User: The target is dUTP diphosphatase from Veillonella: MARTSTKKTQETEAITLNGEQVLIELLNDNAVIPEAKTDGAGCMDITIPMTVSVPPVTVQTKATEIPLGFKVVIPKGHTMRIQLRSSVGRDYPISLANIEGIVDEDFRGEVMLFVRNYSKHIVMLEQGMRVAQCWLEKTVPMTFVAGEVVEDTERGTESGSTGK

The starting design is a 79-residue minibinder: MTELEIAKEFKSEFVLYIKVWLQLEGIDKSFSNLTLEEQIDLVIEYFEASYLPPEMVEAITTNDEFLKEIVNDVLIKLQ

Folding the sequences together gives this model.
């Protein structure tokens, strides 16, 4: 059994990510590492590190930015997705401004939620509240190549609304 | 921190939001002509319709001193 590379990693401060591991750096004492609340959960709950007042859209149309107090390194070939927890979306008149957060593998900034409040009244989200959830997806790389599309299938250009 | 102490940190925001709400309801121009009791009742109505934690709503709506502070600040903002 060989145990040769661990000291080299510590000396260079290099971080080696294994497969689906996500490196996380906490930026303040109130930040919380996302965690699953059930054994069968495919998502990790995201806890906010501070109490946030979300202005009504009647006062502020720009989304409220909620810093989560951490940075991540998403493993190559993956993307992390973020949605509100269902109970939050059901019980509060808020949504994520971009519907779903997307954290790409090359993003190195602080992870943020962007929230809008649809009501005429203040929404307050307390420190320690599990507001959102995240999961990791494999990313299929895609490159567009410009060219002429020819009708080389039986379907051709027919869709539910072709020409009609 | 108590719910009231946390609420006090957001007083200026509450005042702004209540001012805008009064304008949307079309009662901003008449608000100064209401009795103090009527003004407080409107402020309580705002918080009871809000999405603040329930314990915070209770702490606010049962504290006459804080409610009066909010009324006074709203009146200043409406001038």
């Amino acid at each position: 059994m060989a145990r040769t590379s661990t000291k080299k990693t510590q000396e260079t401060e290099a971080i080696t990510l294994n497969g689906e591991q996500v490196l996380i750096e906490l930026l303040n004492d109130n930040a919380v590492i996302p965690e699953a609340k059930t054994d069968g959960a495919g998502c990790m709950d995201i806890t906010i590190p501070m109490t946030v007042s979300v202005p009504p859209v009647t006062v502020q149309t720009k989304a409220t930015e909620i810093p989560l107090g951490f940075k991540v390194v998403i493993p190559k070939g993956h993307t992390m997705r973020i949605q509100l927890r269902s109970s939050v979306g059901r019980d509060y008149p808020i949504s994520l401004a971009n519907i779903e957060g997307i954290v790409d593998e090359d993003f190195r900034g602080e992870v943020m939620l962007f929230v809008r409040n649809y009501s005429k009244h203040i929404v307050m989200l307390e420190q320690g509240m599990r507001v959102a959830q995240c999961w990791l997806e494999k990313t299929v790389p895609m490159t567009f190549v410009a060219g002429e599309v020819v009708e080389d299938t039986e379907r051709g250009t027919e869709s539910g609304s072709t020409g009609k | 921190m108590t719910e009231l102490e946390i609420a006090k940190e957001f007083k200026s925001e509450f005042v702004l939001y209540i001012k805008v709400w009064l304008q949307l309801e079309g009662i901003d121009k008449s608000f100064s002509n209401l009795t103090l009791e009527e003004q407080i009742d409107l402020v309580i109505e705002y918080f009871e319709a809000s999405y603040l934690p329930p314990e915070m709503v209770e702490a606010i709506t049962t504290n006459d001193e804080f409610l009066k502070e909010i009324v006074n600040d709203v009146l200043i903002k409406l001038q």

Where does it sit?

Advisor: It covers strands and loops formed by target residues T51 to V59 and S119 to E126, with Y92 and P93 alongside. The binder meets them mainly with helix 1, helix 3 and the loop that follows. All structures here are computed, and every effect on binding comes from a calculation on the interface, not from an experiment.

User: What does A to Q at position 49, in binder helix 3, do?

Advisor: The mutant comes out about level in the prediction. A49 rests against target H121, and glutamine keeps that contact while adding a hydrogen bond to it. The bond brings no clear benefit, so the starting design remains the running best.

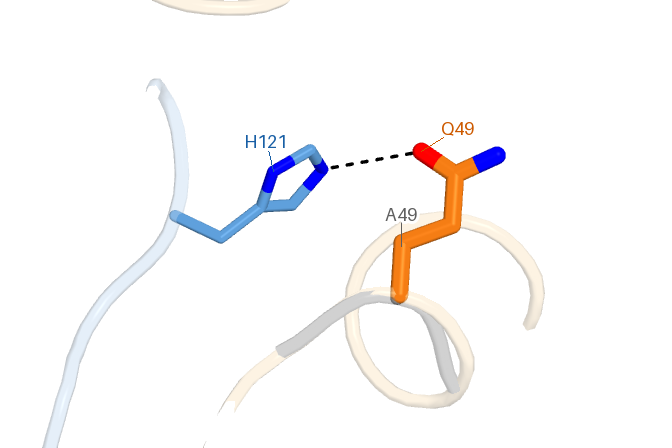
A to Q at position 49 beside target H121, with the old side chain gray, the new one orange and target residues blue. Here and below, any dashes link polar atoms that lie close in one sampled model; the text counts only contacts that most of the models share.

User: And Y to R at position 17, in helix 1?

Advisor: It is predicted to bind far more weakly. Y17 lies against target P55, P56, V59 and I122, and with arginine the binder cannot be placed reliably. A broad ring probably suits this nonpolar patch much better than a flexible, charged chain. The tyrosine stays.

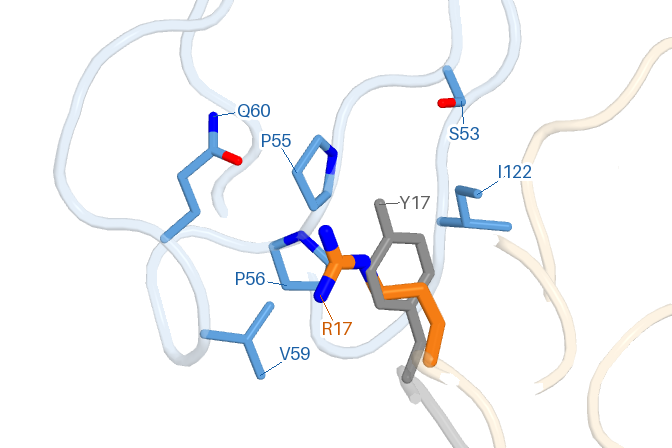
Y to R at position 17, with target P55, P56, V59 and I122.

User: What about S to T at position 50 with Y to E at position 51, in the loop after helix 3?

Advisor: The pair comes out far behind in the prediction and is dropped. S50 only grazes the target, but Y51 nestles against target Y92, P93 and V123, while its backbone hydrogen-bonds to those of I122 and M124. The mutant has no dependable modelled position. Exchanging that ring for a charge is the likelier cause, though neither replacement is tested alone.

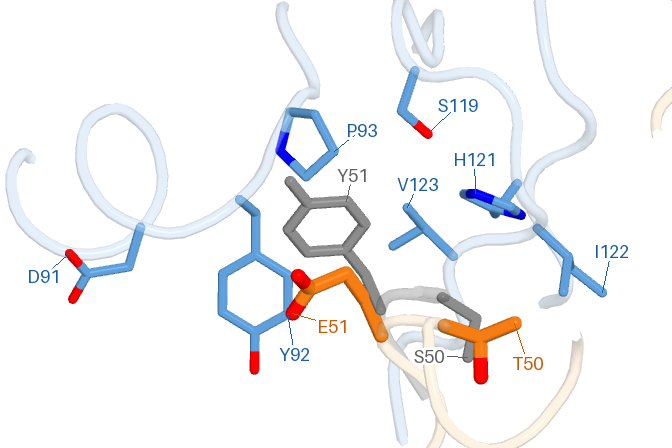
S to T at position 50 and Y to E at position 51, near target Y92, P93, I122 and V123.

User: Next, A to V at position 49 with S to F at position 50?

Advisor: This mutant is predicted to bind far more weakly and is set aside. Both original side chains are small and lie near target H121, and the bulkier pair leaves the binding arrangement uncertain. Crowding is plausible, particularly at 50, since 49 accepts glutamine, but the effects cannot be separated.

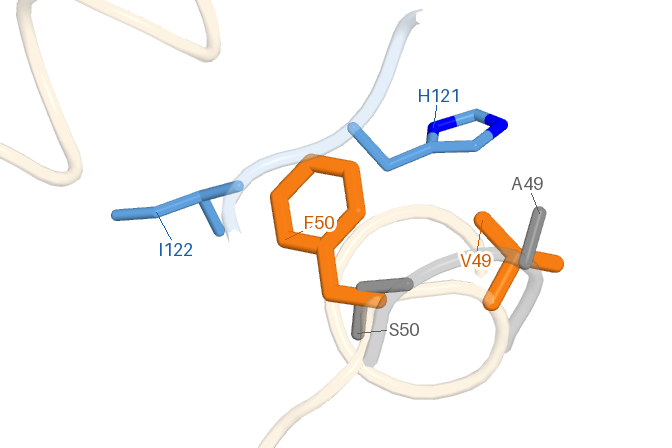
A to V at position 49 and S to F at position 50, beside target H121 and I122.

User: How about L to K at position 52 with P to A at position 53, in the same loop?

Advisor: They come out far behind in the prediction, so neither is kept. Binder L52 covers target I122 and M124, and binder P53 meets target M124 and E126. No trustworthy placement emerges for the mutant. Lysine may be a poor partner for those greasy side chains, and losing proline could also loosen the loop.

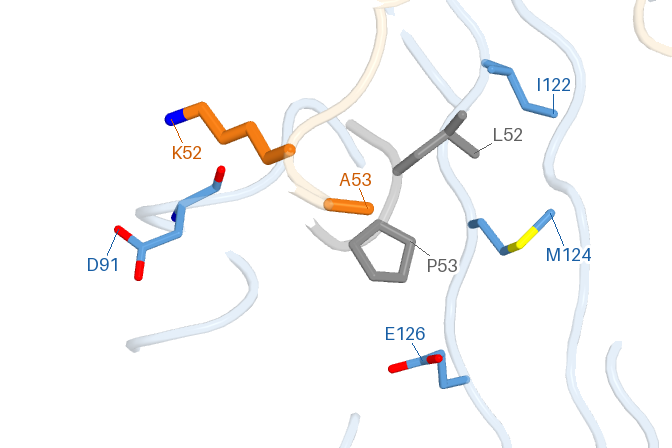
L to K at position 52 and P to A at position 53, overlaid on the earlier design's pose near target I122, M124 and E126.

User: What happens with N to S at position 63, in a later loop?

Advisor: It is predicted to bind more tightly and becomes the running best. Neither side chain makes lasting contact with the target. Elsewhere, binder Y17 gains a hydrogen bond to target S53, binder Y46 gains one to the backbone of target K120, and binder V20 reaches target T58. The effect seems indirect, and the contacts do not reveal its route.

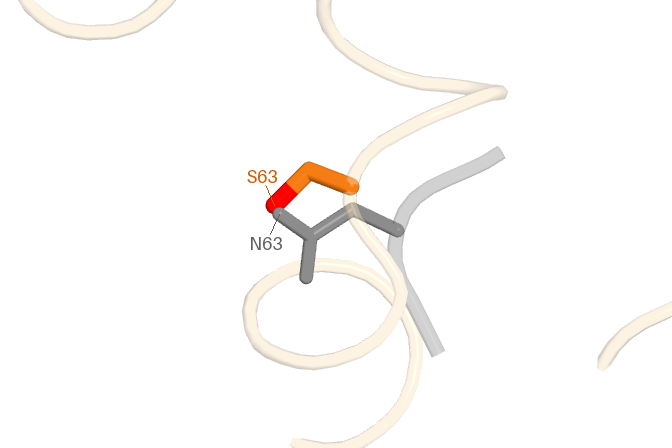
N to S at position 63, with no target residue close enough to show.

User: And A to G at position 49?

Advisor: The mutant comes out far behind in the prediction, so alanine stays. Glycine hardly reaches target H121. Binder F10 also loses target T51, binder F14 loses target M124, and binder Y17 loses its bond to target S53. Removing the methyl group may both cost a contact and make helix 3 less steady.

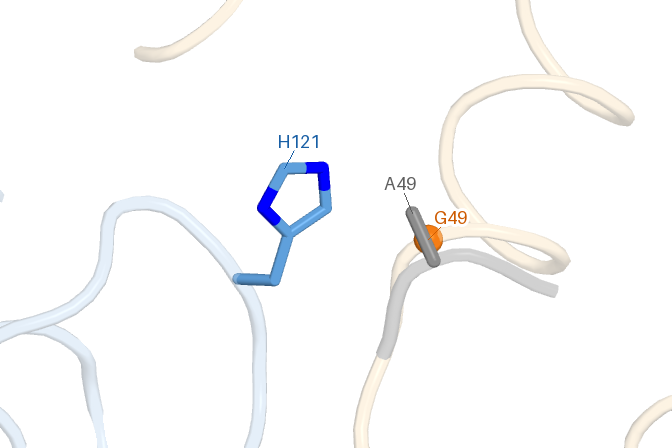
A to G at position 49, beside target H121.

User: What about F to K at position 10, in helix 1, with Y to N at position 46, in helix 3?

Advisor: Together they are predicted to bind far more weakly, and both are discarded. F10 spans target T51, V52, S53 and M124, whereas lysine keeps only M124. Y46 lies against target H121 and I122 and bonds to the K120 backbone, while asparagine just brushes H121. Binder F47 and S50 lose their contacts with target I122 too. Either lost ring could contribute.

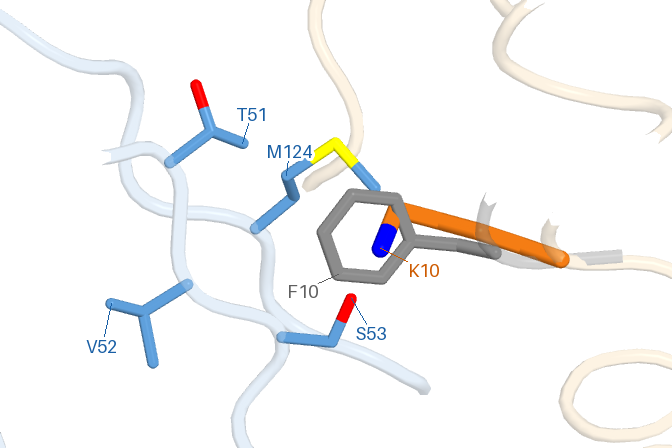
F to K at position 10, with target T51, V52, S53 and M124.

User: And L to E at position 16, in helix 1, with Y to V at position 46?

Advisor: This pair comes out ahead in the prediction and is the new running best. L16 leans on target V59, which glutamate scarcely meets, and valine gives up the tyrosine's target contacts. Binder Y17 and Y51 now touch target H121, although Y17 loses target S53, P55 and V59. These contacts do not explain the gain, but Y46 is evidently dispensable in this setting.

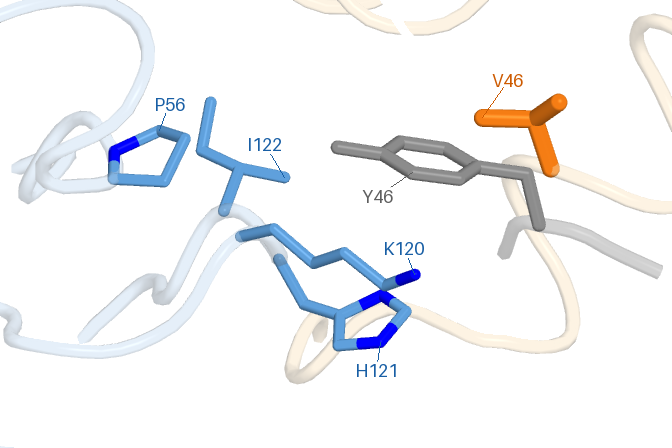
Y to V at position 46, with target P56, K120, H121 and I122.

User: What does F to W at position 14, in helix 1, do?

Advisor: Predicted binding is essentially unchanged, and the running best stands. Tryptophan covers target I122 and M124 as phenylalanine does, and adds a hydrogen bond to target S53. Binder Y17 regains target P55 and V59 but loses H121 and I122, so gains and losses may cancel.

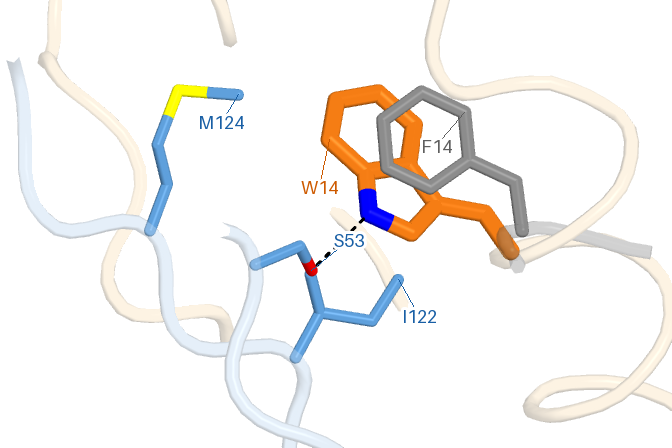
F to W at position 14, with target S53, I122 and M124.

User: How about A to H at position 49?

Advisor: It comes out roughly even in the prediction and is not adopted. In the running best, the A49 backbone hydrogen-bonds to target H121, while histidine makes only glancing contact. As with glutamine, a larger polar side chain seems tolerated without being useful.

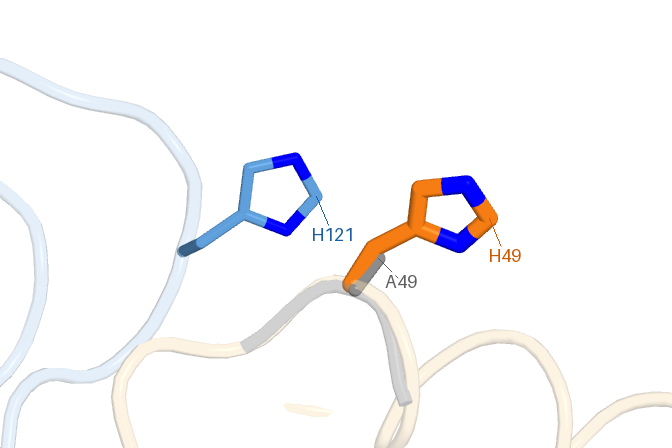
A to H at position 49, beside target H121.

User: What about V to Y at position 46 with P to S at position 53?

Advisor: The mutant is predicted to bind more tightly and takes over as the running best. Unlike valine, the restored tyrosine reaches target H121 and I122 and bonds to the K120 backbone. Binder S53 trades proline's contacts with target M124 and E126 for a hydrogen bond to E126. Binder E55 no longer sits near that like charge, and binder Y17 recovers target S53, P55 and V59. Either replacement, or both, could be responsible.

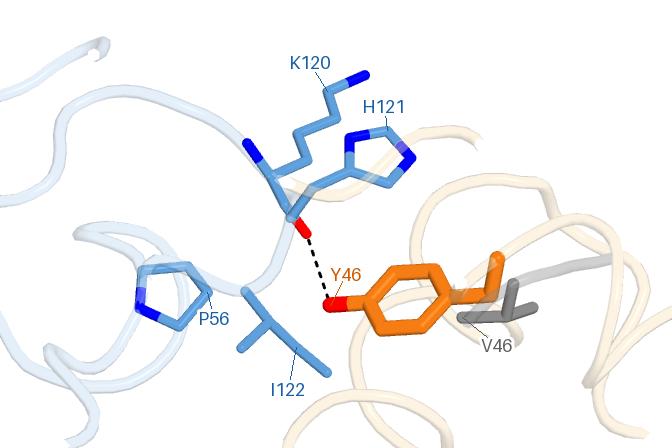
V to Y at position 46, with target P56, K120, H121 and I122.

User: And F to W at position 14 with A to G at position 49?

Advisor: The prediction puts them about level with the running best, which stays. Tryptophan again keeps target I122 and M124 and bonds to target S53, while glycine nearly loses target H121. Glycine alone is costly in the earlier design, so tryptophan may compensate here, though the surrounding sequence differs too.

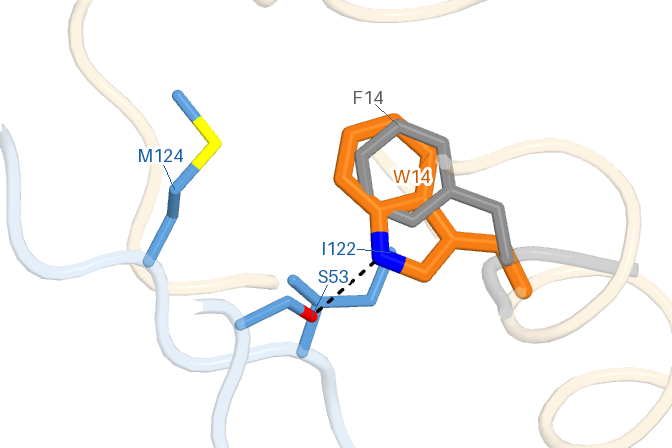
F to W at position 14, near target S53, I122 and M124.

User: Next, F to S at position 10 with E to Y at position 25, both in helix 1?

Advisor: This mutant is predicted to bind far more weakly and is left behind. Serine is too small to replace F10 across target T51, V52, S53 and M124, and tyrosine cannot form the salt bridge E25 makes with target K120. The model finds no convincing way to seat the binder, and either loss might be the cause.

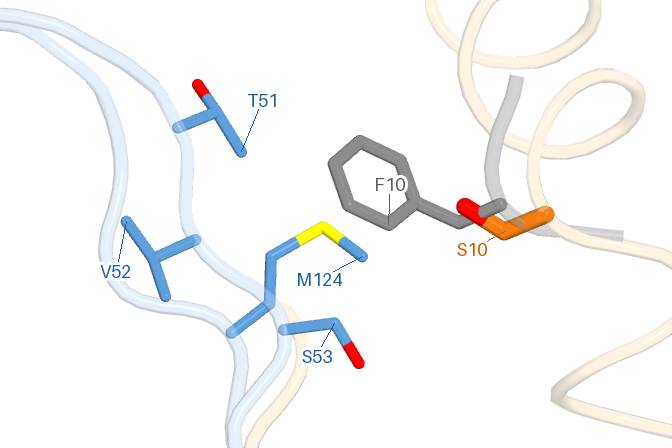
F to S at position 10, with target T51, V52, S53 and M124.

User: What about I to V at position 27, in helix 2, with A to G at position 49?

Advisor: They come out behind in the prediction and are not kept. Position 27 has no persistent target contact with either side chain, while glycine again weakens the contact with target H121. Glycine is the likelier cause, although valine could affect the binder's own fold.

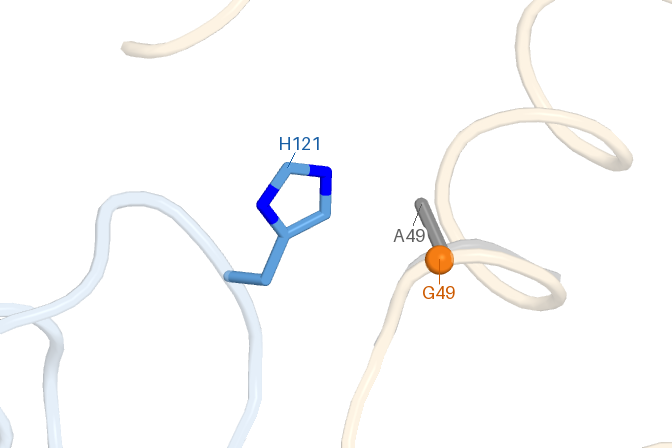
A to G at position 49, next to target H121.

User: And L to F at position 34, in a binder loop?

Advisor: It makes no clear difference to predicted binding, so leucine stays. Neither side chain engages the target. Binder L24 picks up a contact with target K120, apparently to little effect.

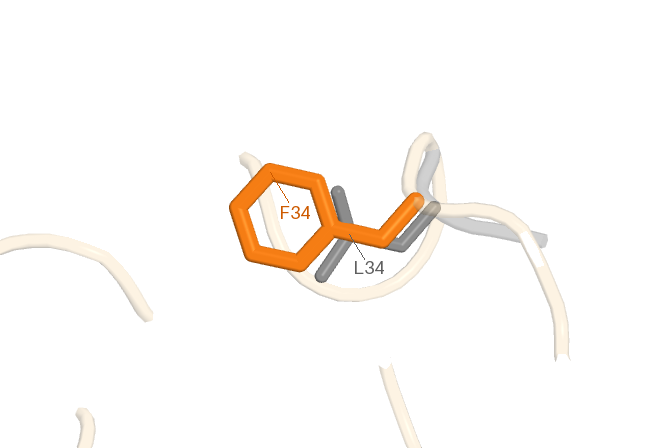
L to F at position 34, with no target residue close enough to show.

User: What about M to Q at position 1, at the binder's tip, with E to K at position 3, in helix 1?

Advisor: The pair is predicted to bind more tightly and becomes the running best. Position 1 stays clear of the target. E3 sits near the like charge of target E126, and lysine turns that into a salt bridge. Binder I6, Y51 and M56 also gain contacts with target T51, H121 and E126, respectively. The charge reversal is the natural explanation, though it is not tested alone.

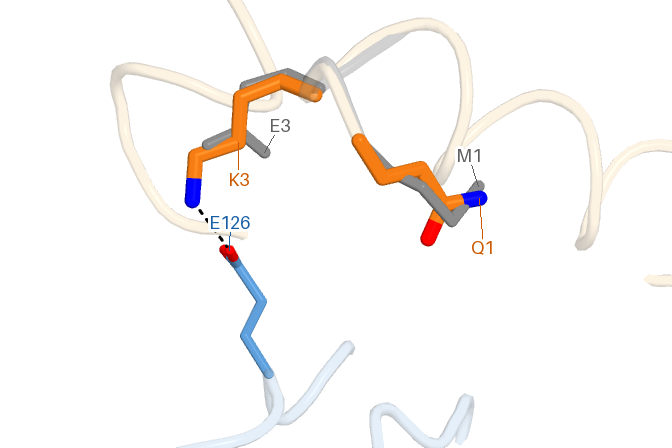
M to Q at position 1 and E to K at position 3, with target E126.

User: Which design is best overall?

Advisor: That last mutant, which comes out far ahead of the start in the prediction and has a confidently modelled interface. It carries Q1, K3, E16, S53 and S63, with tyrosine back at 46.

Its sequence is: QTKLEIAKEFKSEFVEYIKVWLQLEGIDKSFSNLTLEEQIDLVIEYFEASYLSPEMVEAITTSDEFLKEIVNDVLIKLQ

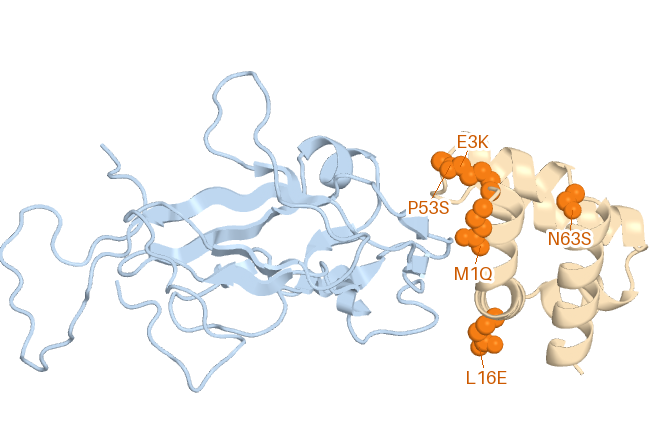
The final complex, with the target pale blue, the binder pale orange and side chains that differ from the start as orange spheres.

User: What does this target want from a binder?

Advisor: The predictions favor aromatic and nonpolar side chains at the center. Binder Y17 covers the target patch around P55 and V59, F10 spans target T51 to S53, and Y51 meets target Y92 and P93 while pairing its backbone with target I122 and M124. Binder F14 and L52 cover those last two residues, and tryptophan also serves at 14. The evidence for F10, Y51 and L52 comes from paired replacements, so it is less direct than for Y17.

At the edges, they favor complementary polar groups: binder K3 and S53 toward target E126, and binder E25 toward target K120. Binder Y46 fits beside target H121 but is not essential, and position 49 accepts alanine, glutamine or histidine.

They argue against charged or small polar replacements at 10, 17, 51 and 52, added bulk at 49 and 50 together, and probably an acid facing target E126. Glycine at 49 is risky, and an extra hydrogen bond alone does not guarantee tighter predicted binding.